# A nanobody against a PadR family domain, swap by swap

Let's begin with the surface our nanobody covers. It lies on the N-terminal domain of a PadR transcription regulator from Bacillota, where two helices, a short strand and a loop come together, mixing hydrophobic side chains with charged ones. Every complex you will meet is a computer model, and every binding outcome is a prediction drawn from it, never a measurement.

The target: MPREQFQNLTEPMYYILISLIEERCGVDIMASVEEISKGRVKVGPGTLYALLGRFEKEGIIRETEVVGRKRSYIITNKGLEILKDEYNRLILLVEDGKSFLGGYNNGIGK

The starting nanobody: QVQLVESGGGLVQPGRSLRLSCAASGYGAIFNSAAWYRQAPGKQRELVASIIIDSFINYADSVKGRFTISRDNGKNTVYLQMNSLKPEDTAVYYCNVGLGKYWGQGTQVTVSS

Here is the predicted structure of the unmutated complex.
């Protein structure tokens, strides 16, 4: 059986899941990703719907109410755990790098 | 349209407790995310506590062990139980739902003898 495939999130995956902490449809997801990332990350429709399909298949998100042709999604508890684990991983990466890249200030307390 | 009604603020002595409530009403007034922020005069607004669904809860270090965020089963009311209050907890407390989409008007909490 395939193992769980979201050990690490790509940057678009990360922002898509953050945007889905609340229920959103696809157009709103793309807008939210761009807004949250301050324009650094933009996700096109093709990439978005491919990722939404994978997330739904893995139980990371679920489809909510469908009104007409407008499909909406929300993150699941499994997805929230994956998102929190990735957030913590990124914190560790930043902290590890701080000694080398963070300004060399040994003078204040060391 | 969603409307937030905050209540439970007031003047209390140090060491006492208050319970803040934030009730969301209107169409679509059920949200997965809720948070309490506070702002003391001359300071920036700071996160106090947050909850996602019923299980992902975070607290500011300054309130851990003393404050508890919770919500009702209908997910339209969020609470902040504030125990062992200190003068430094004095601030206007704001509730927020929908990841910043809706904010309450704030309720004053003053901890003084």
């Amino acid at each position: 059986m395939p193992r769980e495939q979201f050990q690490n999130l790509t940057e678009p995956m990360y922002y898509i899941l953050i945007s889905l902490i609340e229920e959103r449809c696809g157009v709103d997801i793309m807008a939210s990703v761009e807004e949250i990332s301050k324009g650094r990350v933009k996700v096109g429709p093709g990439t978005l719907y491919a990722l939404l399909g994978r997330f739904e298949k893995e139980g990371i998100i679920r489809e909510t109410e469908v009104v007409g042709r407008k499909r909406s999604y929300i993150i699941t508890n499994k997805g929230l755990e994956i998102l929190k684990d990735e957030y913590n991983r990124l914190i560790l990466l930043v902290e590890d790098g701080k000694s080398f890249l963070g300004g060399y200030n040994n003078g204040i307390g060391k | 349209q969603v409307q937030l009604v905050e209540s439970g603020g007031g003047l209390v002595q140090p060491g006492r407790s208050l319970r803040l409530s934030c009730a969301a009403s209107g169409y679509g007034a059920i949200f997965n995310s809720a948070a309490w922020y506070r702002q003391a005069p001359g300071k920036q607004r700071e996160l106090v506590a947050s909850i996602i669904i019923d299980s992902f809860i975070n607290y500011a270090d300054s309130v851990k062990g003393r404050f508890t965020i919770s919500r009702d089963n209908g997910k339209n009311t969020v609470y902040l139980q504030m125990n062992s209050l200190k003068p430094e907890d004095t601030a206007v407390y704001y509730c927020n739902v929908g990841l910043g989409k809706y904010w309450g008007q704030g309720t004053q909490v003053t901890v003084s003898s």

Residues are numbered straight along each chain, with no antibody scheme. Each variant is built on the best design so far, the incumbent, and compared with it.

## F31D

The binder's Phe31, in CDR1, rests against Glu22 in the target's loop. Given F31D, the binder is predicted to bind much less readily. No reliable docking emerges, probably because we have traded a broad ring for a negative charge beside another negative charge.

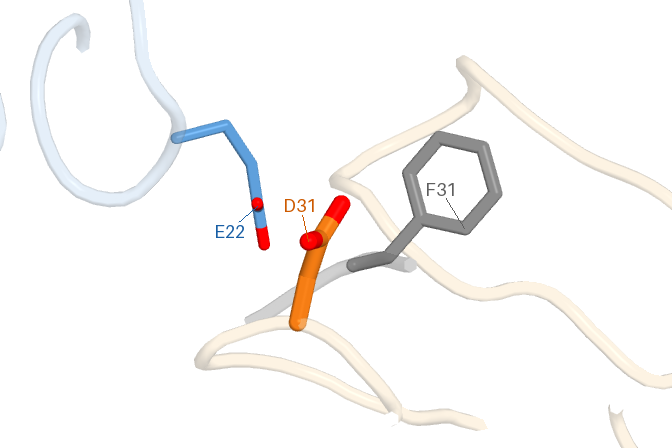
F31D beside target Glu22, with the old side chain gray, the new one orange and target residues blue. These views use one predicted model apiece and draw its polar contacts as dashes; only those that persist from model to model count as bonds in the text.

## F31H + N32W + F56L

Alongside Phe31, the binder's Asn32 hydrogen bonds to the backbone of target Ile21, bonds through its own backbone to Glu22, and touches Ile74. In CDR2, Phe56 lies on the target's Leu80, Glu81 and Lys84. With these swaps, predicted binding gets far worse. The placement becomes uncertain. Tryptophan may crowd the Asn32 site, but we cannot single out any one swap.

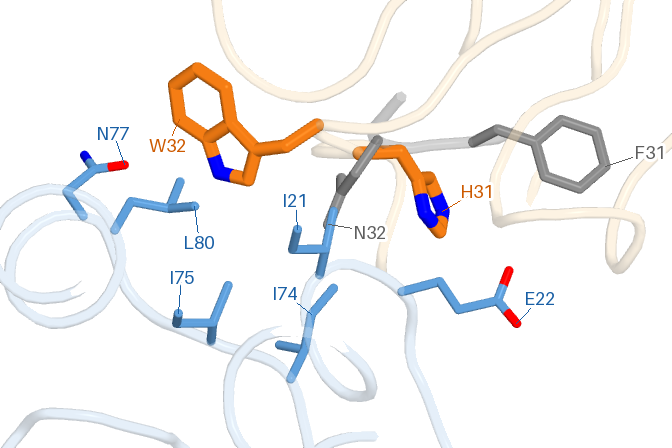
N32W and F31H near target Ile21, Glu22, Ile74 and Leu80.

## S33E

The binder's Ser33, in CDR1, hydrogen bonds to target Glu22 through both backbone and side chain. We alter it to glutamate, and the modelled grip loosens. No dependable arrangement is found, and repulsion between the glutamates is the likely reason.

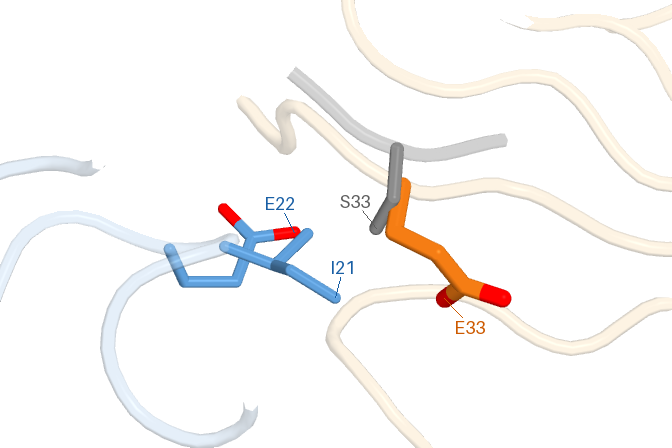
S33E with target Ile21 and Glu22.

## N32D + S33G + G98P

Here we change both of the binder's hydrogen bonding residues in CDR1, plus Gly98 in CDR3, which grazes target Glu22. This variant is expected to bind far less readily, and it finds no convincing position. Aspartate and glycine remove side-chain hydrogen bond donors, while proline constrains the backbone; any of these could contribute.

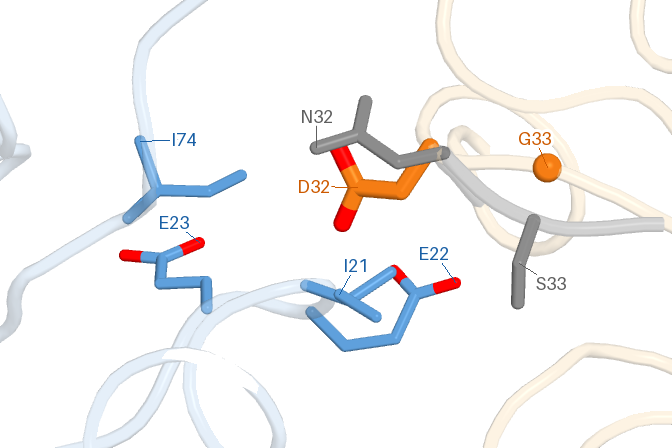
N32D and S33G, laid onto the earlier design's pose, near target Ile21, Glu22, Glu23 and Ile74.

## I53E

Now to the binder's Ile53, in CDR2, which leans on target Leu80. When it comes to I53E, predicted binding stays about where it was. The glutamate only brushes the target's Ile75, Asn77 and Leu80, so this position seems exposed enough to tolerate a charge. We keep isoleucine, and the starting design remains the incumbent.

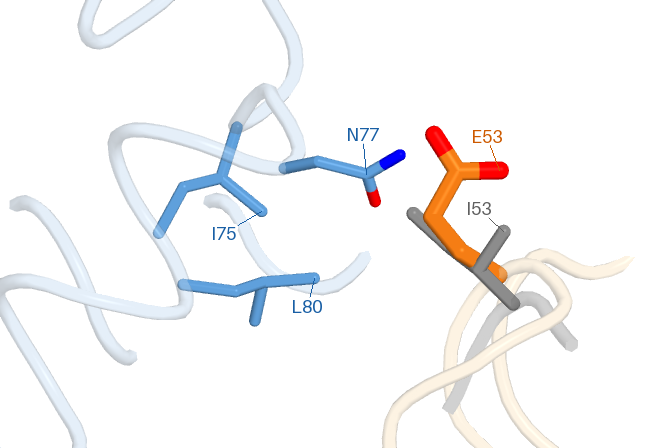
I53E with target Ile75, Asn77 and Leu80.

## F56W

The binder's Phe56 sits on the target helix, over Leu80, Glu81 and Lys84. We make it tryptophan, and the computed grip tightens. The new ring keeps Leu80 and Lys84, leaves Glu81, and reaches Leu83 and Tyr87. Its larger face probably covers more of the helix's hydrophobic surface. F56W joins the incumbent.

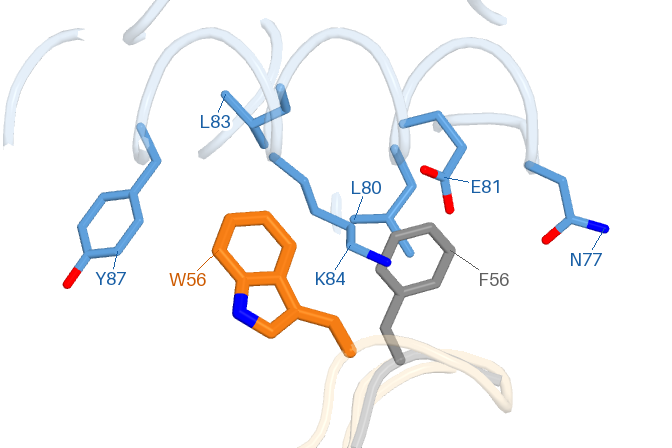
F56W among target Leu80, Glu81, Leu83, Lys84 and Tyr87.

## I53N

In this incumbent, the binder's Ile53 touches target Asn77 as well as Leu80. Carrying I53N, the binder is predicted to bind much as before. The asparagine hydrogen bonds to Asn77 but gives up Leu80, perhaps an even exchange. Isoleucine stays.

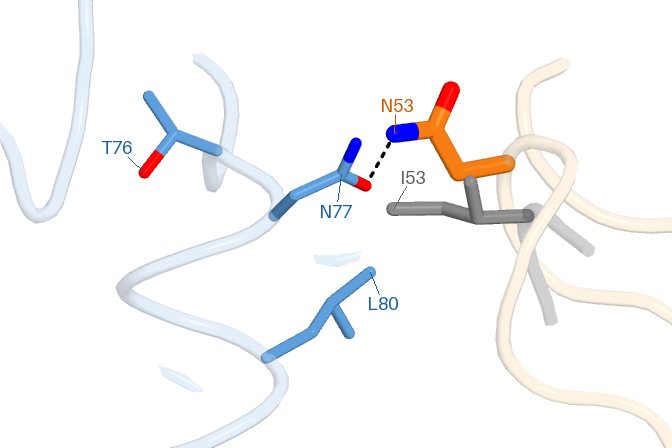
I53N with target Thr76, Asn77 and Leu80.

## S55G

The binder's Ser55, in CDR2, makes only glancing contact with target Leu80, Glu81 and Lys84. With S55G, predicted binding gets much worse, and the docking is no longer trustworthy. Such light contacts don't explain that loss. Possibly glycine makes the loop that presents Trp56 too flexible.

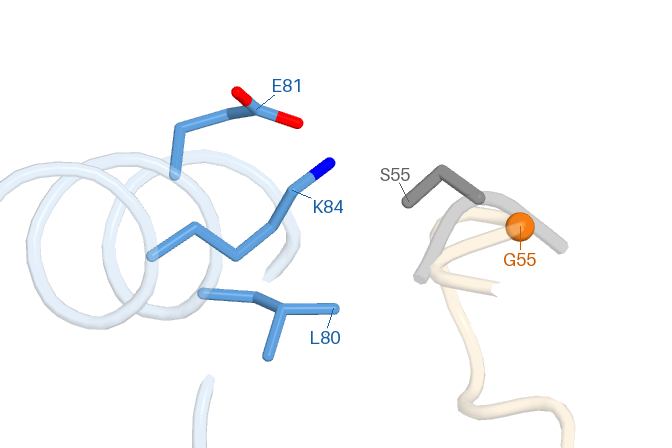
S55G, laid onto the earlier design's pose, near target Leu80, Glu81 and Lys84.

## I53L

We return to the binder's Ile53, against target Asn77 and Leu80, and move its branch point by making it leucine. The modelled grip is about unchanged. Leucine meets the same residues, as you might expect from a side chain of the same size, and is not carried forward.

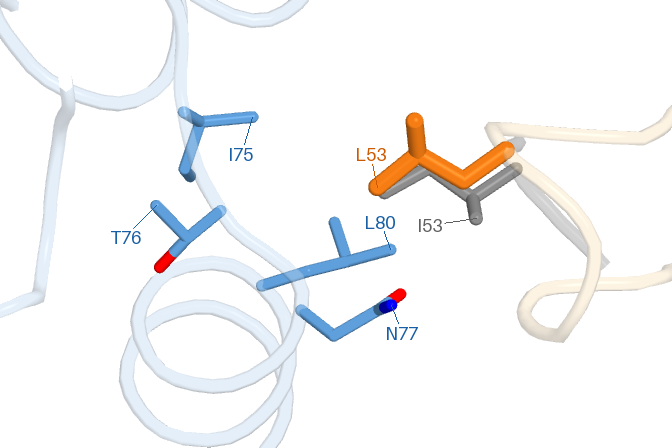
I53L with target Ile75, Thr76, Asn77 and Leu80.

## I52M

Next door, the binder's Ile52 bridges target Ile21 and Leu80, one from each helix. Given I52M, the binder is expected to bind far less readily. It has no well-defined placement. Methionine is hydrophobic too, so this site probably needs isoleucine's compact, branched shape as well.

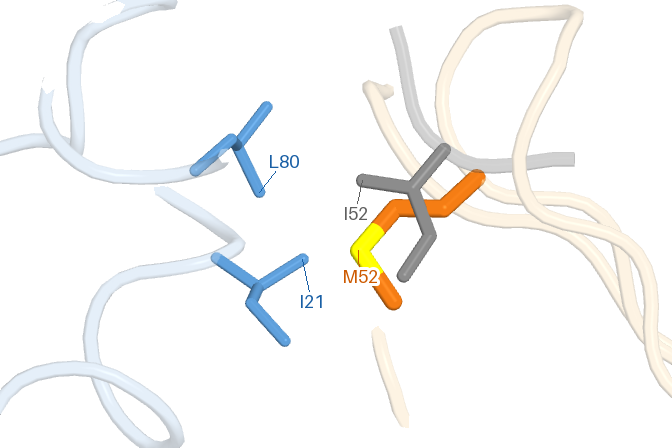
I52M with target Ile21 and Leu80.

## N32L

The binder's Asn32 nestles against target Ile21, bonds to its backbone, and makes a backbone bond to Glu22. As for N32L, predicted binding gets far worse. No credible complex forms in the model. Leucine is similar in size, but its side chain cannot hydrogen bond, which likely leaves the target's backbone without a partner.

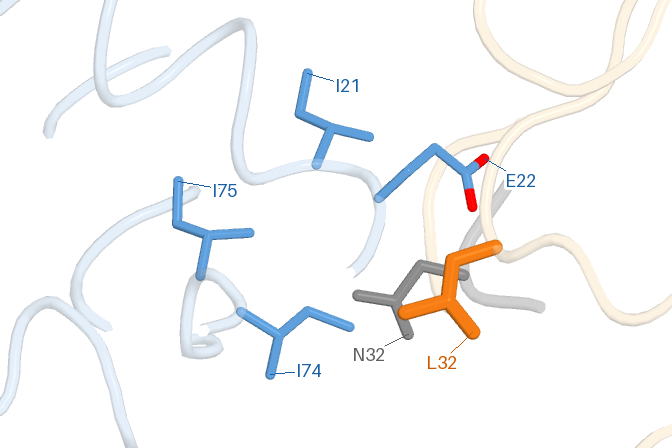
N32L with target Ile21, Glu22, Ile74 and Ile75.

## I53M

The binder's Ile53, still on target Asn77 and Leu80, now becomes methionine. The computed grip tightens. Its partners are the same, so the contacts alone don't explain the gain. Perhaps a long, flexible, uncharged chain fits this surface more closely than the others tried. The incumbent now carries I53M + F56W.

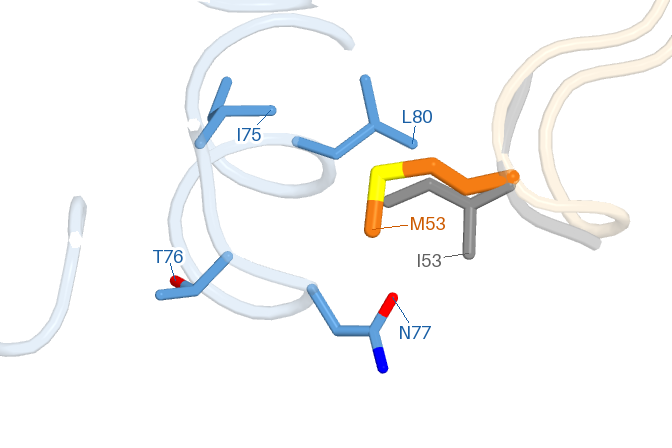
I53M with target Ile75, Thr76, Asn77 and Leu80.

## N32I

Again we take the binder's Asn32, hydrogen bonded to target Ile21 and Glu22. With N32I, the binder is predicted to bind much less readily. Its position on the target is unresolved. As with leucine, the missing amide is the likely cause.

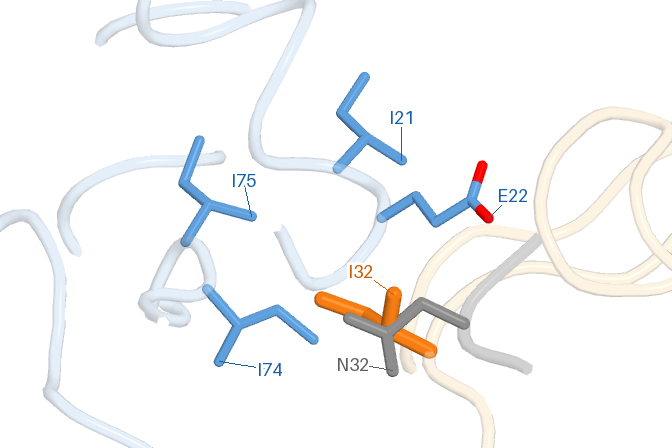
N32I with target Ile21, Glu22, Ile74 and Ile75.

## W56Q + G98Y + L99S

The binder's Trp56 covers target Leu80, Leu83, Lys84 and Tyr87. In CDR3, Gly98 skims the target's Glu22 and Leu99 presses on Ile21. With this combination, predicted binding gets far worse, and no reliable docking remains. We remove hydrophobic contact on both helices while adding bulk at a glycine, so the causes cannot be separated.

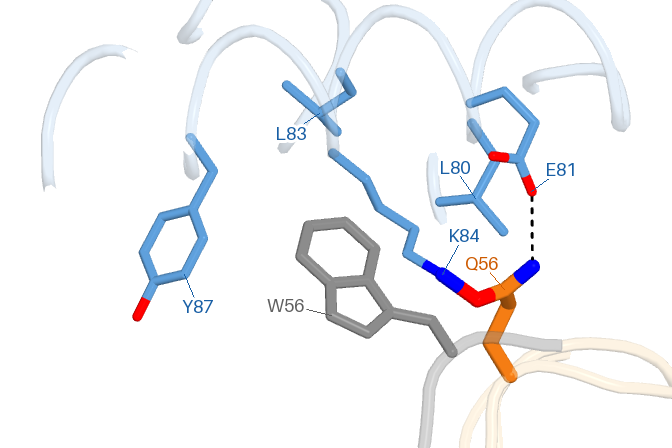
W56Q with target Leu80, Glu81, Leu83, Lys84 and Tyr87.

## W56D

This time the binder's Trp56, on that same stretch of target helix, changes alone to aspartate. The modelled grip loosens sharply. The placement turns doubtful: even with target Lys84 nearby, a small acid apparently cannot replace a broad ring.

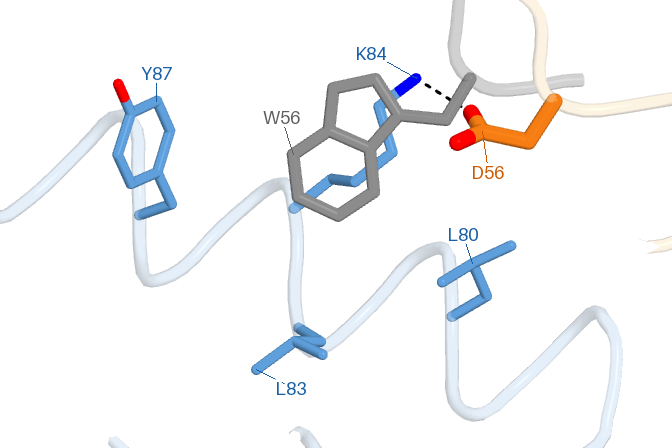
W56D with target Leu80, Leu83, Lys84 and Tyr87.

## I52D

The binder's Ile52 spans target Ile21 and Leu80. Bearing I52D, the binder is expected to bind far less readily. No convincing arrangement appears, probably because a charge between hydrophobic residues is costly and isoleucine's fit is lost once more.

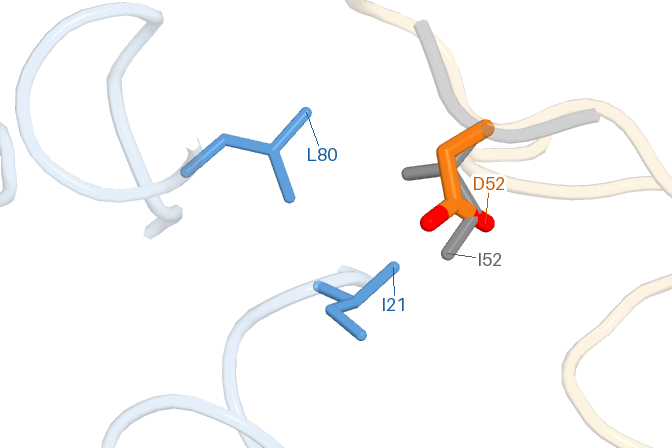
I52D, laid onto the earlier design's pose, near target Ile21 and Leu80.

## I30T + S33Q + A34L

In the binder's CDR1, Ile30 and Ala34 have no lasting contact with the target, while Ser33 bonds to Glu22 through backbone and side chain. With these swaps, predicted binding gets better, and this variant becomes the incumbent.

Thr30 just grazes target Glu22, Gln33 keeps only the backbone bond, and Leu34 makes no regular contact. Elsewhere, the binder's Met53 trades target Asn77 for Ile75, and Leu99 gains target Ser19. The binder may be settling slightly differently, but no single swap can take the credit. Since neutral glutamine is accepted here, charge looks more like the trouble with S33E than size does.

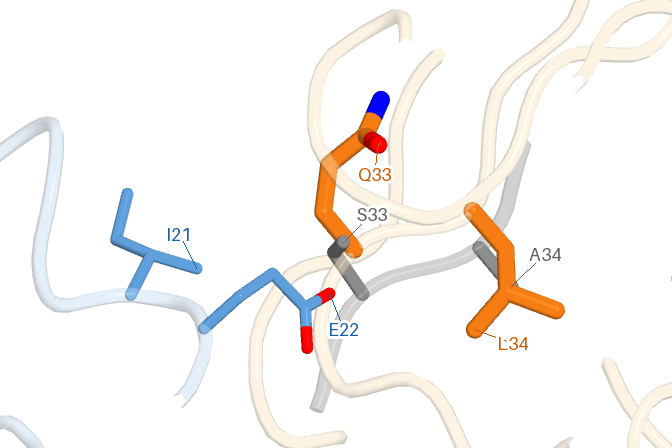
S33Q and A34L near target Ile21 and Glu22.

## What this target wants

The best design overall carries I30T + S33Q + A34L + I53M + F56W. It is predicted to bind far better than the start, though its modelled interface is only moderately certain.

Its sequence: QVQLVESGGGLVQPGRSLRLSCAASGYGATFNQLAWYRQAPGKQRELVASIIMDSWINYADSVKGRFTISRDNGKNTVYLQMNSLKPEDTAVYYCNVGLGKYWGQGTQVTVSS

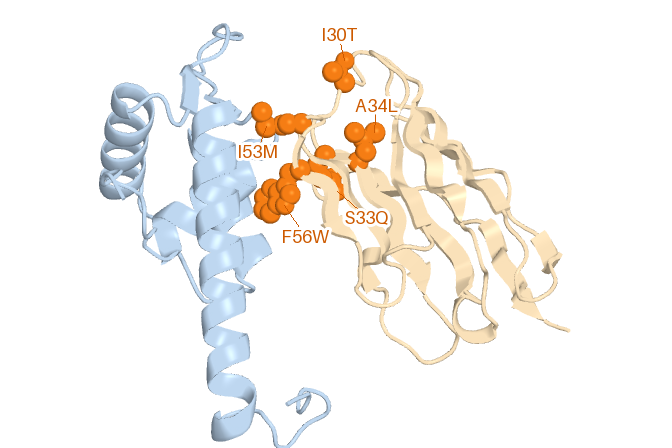
The final complex, target pale blue and binder pale orange, with side chains that differ from the start as orange spheres.

At the target's Ile21 and Glu22, the predictions favor a binder with an asparagine at 32 to bond to the backbone, a phenylalanine at 31, and a neutral polar residue at 33, whose backbone keeps its bond to Glu22. The binder's Leu99 adds contact here, though it is never changed alone.

Toward the target helix running from Leu80 to Tyr87, they favor hydrophobic cover from the binder: isoleucine at 52, bridging Ile21 and Leu80, and a large aromatic at 56, with tryptophan the best tried. Position 53 is forgiving, with methionine preferred.

Finally, the predictions favor avoiding acids at binder positions 31, 33, 52 and 56, hydrophobic replacements for Asn32, methionine at 52, and glycine in place of Ser55.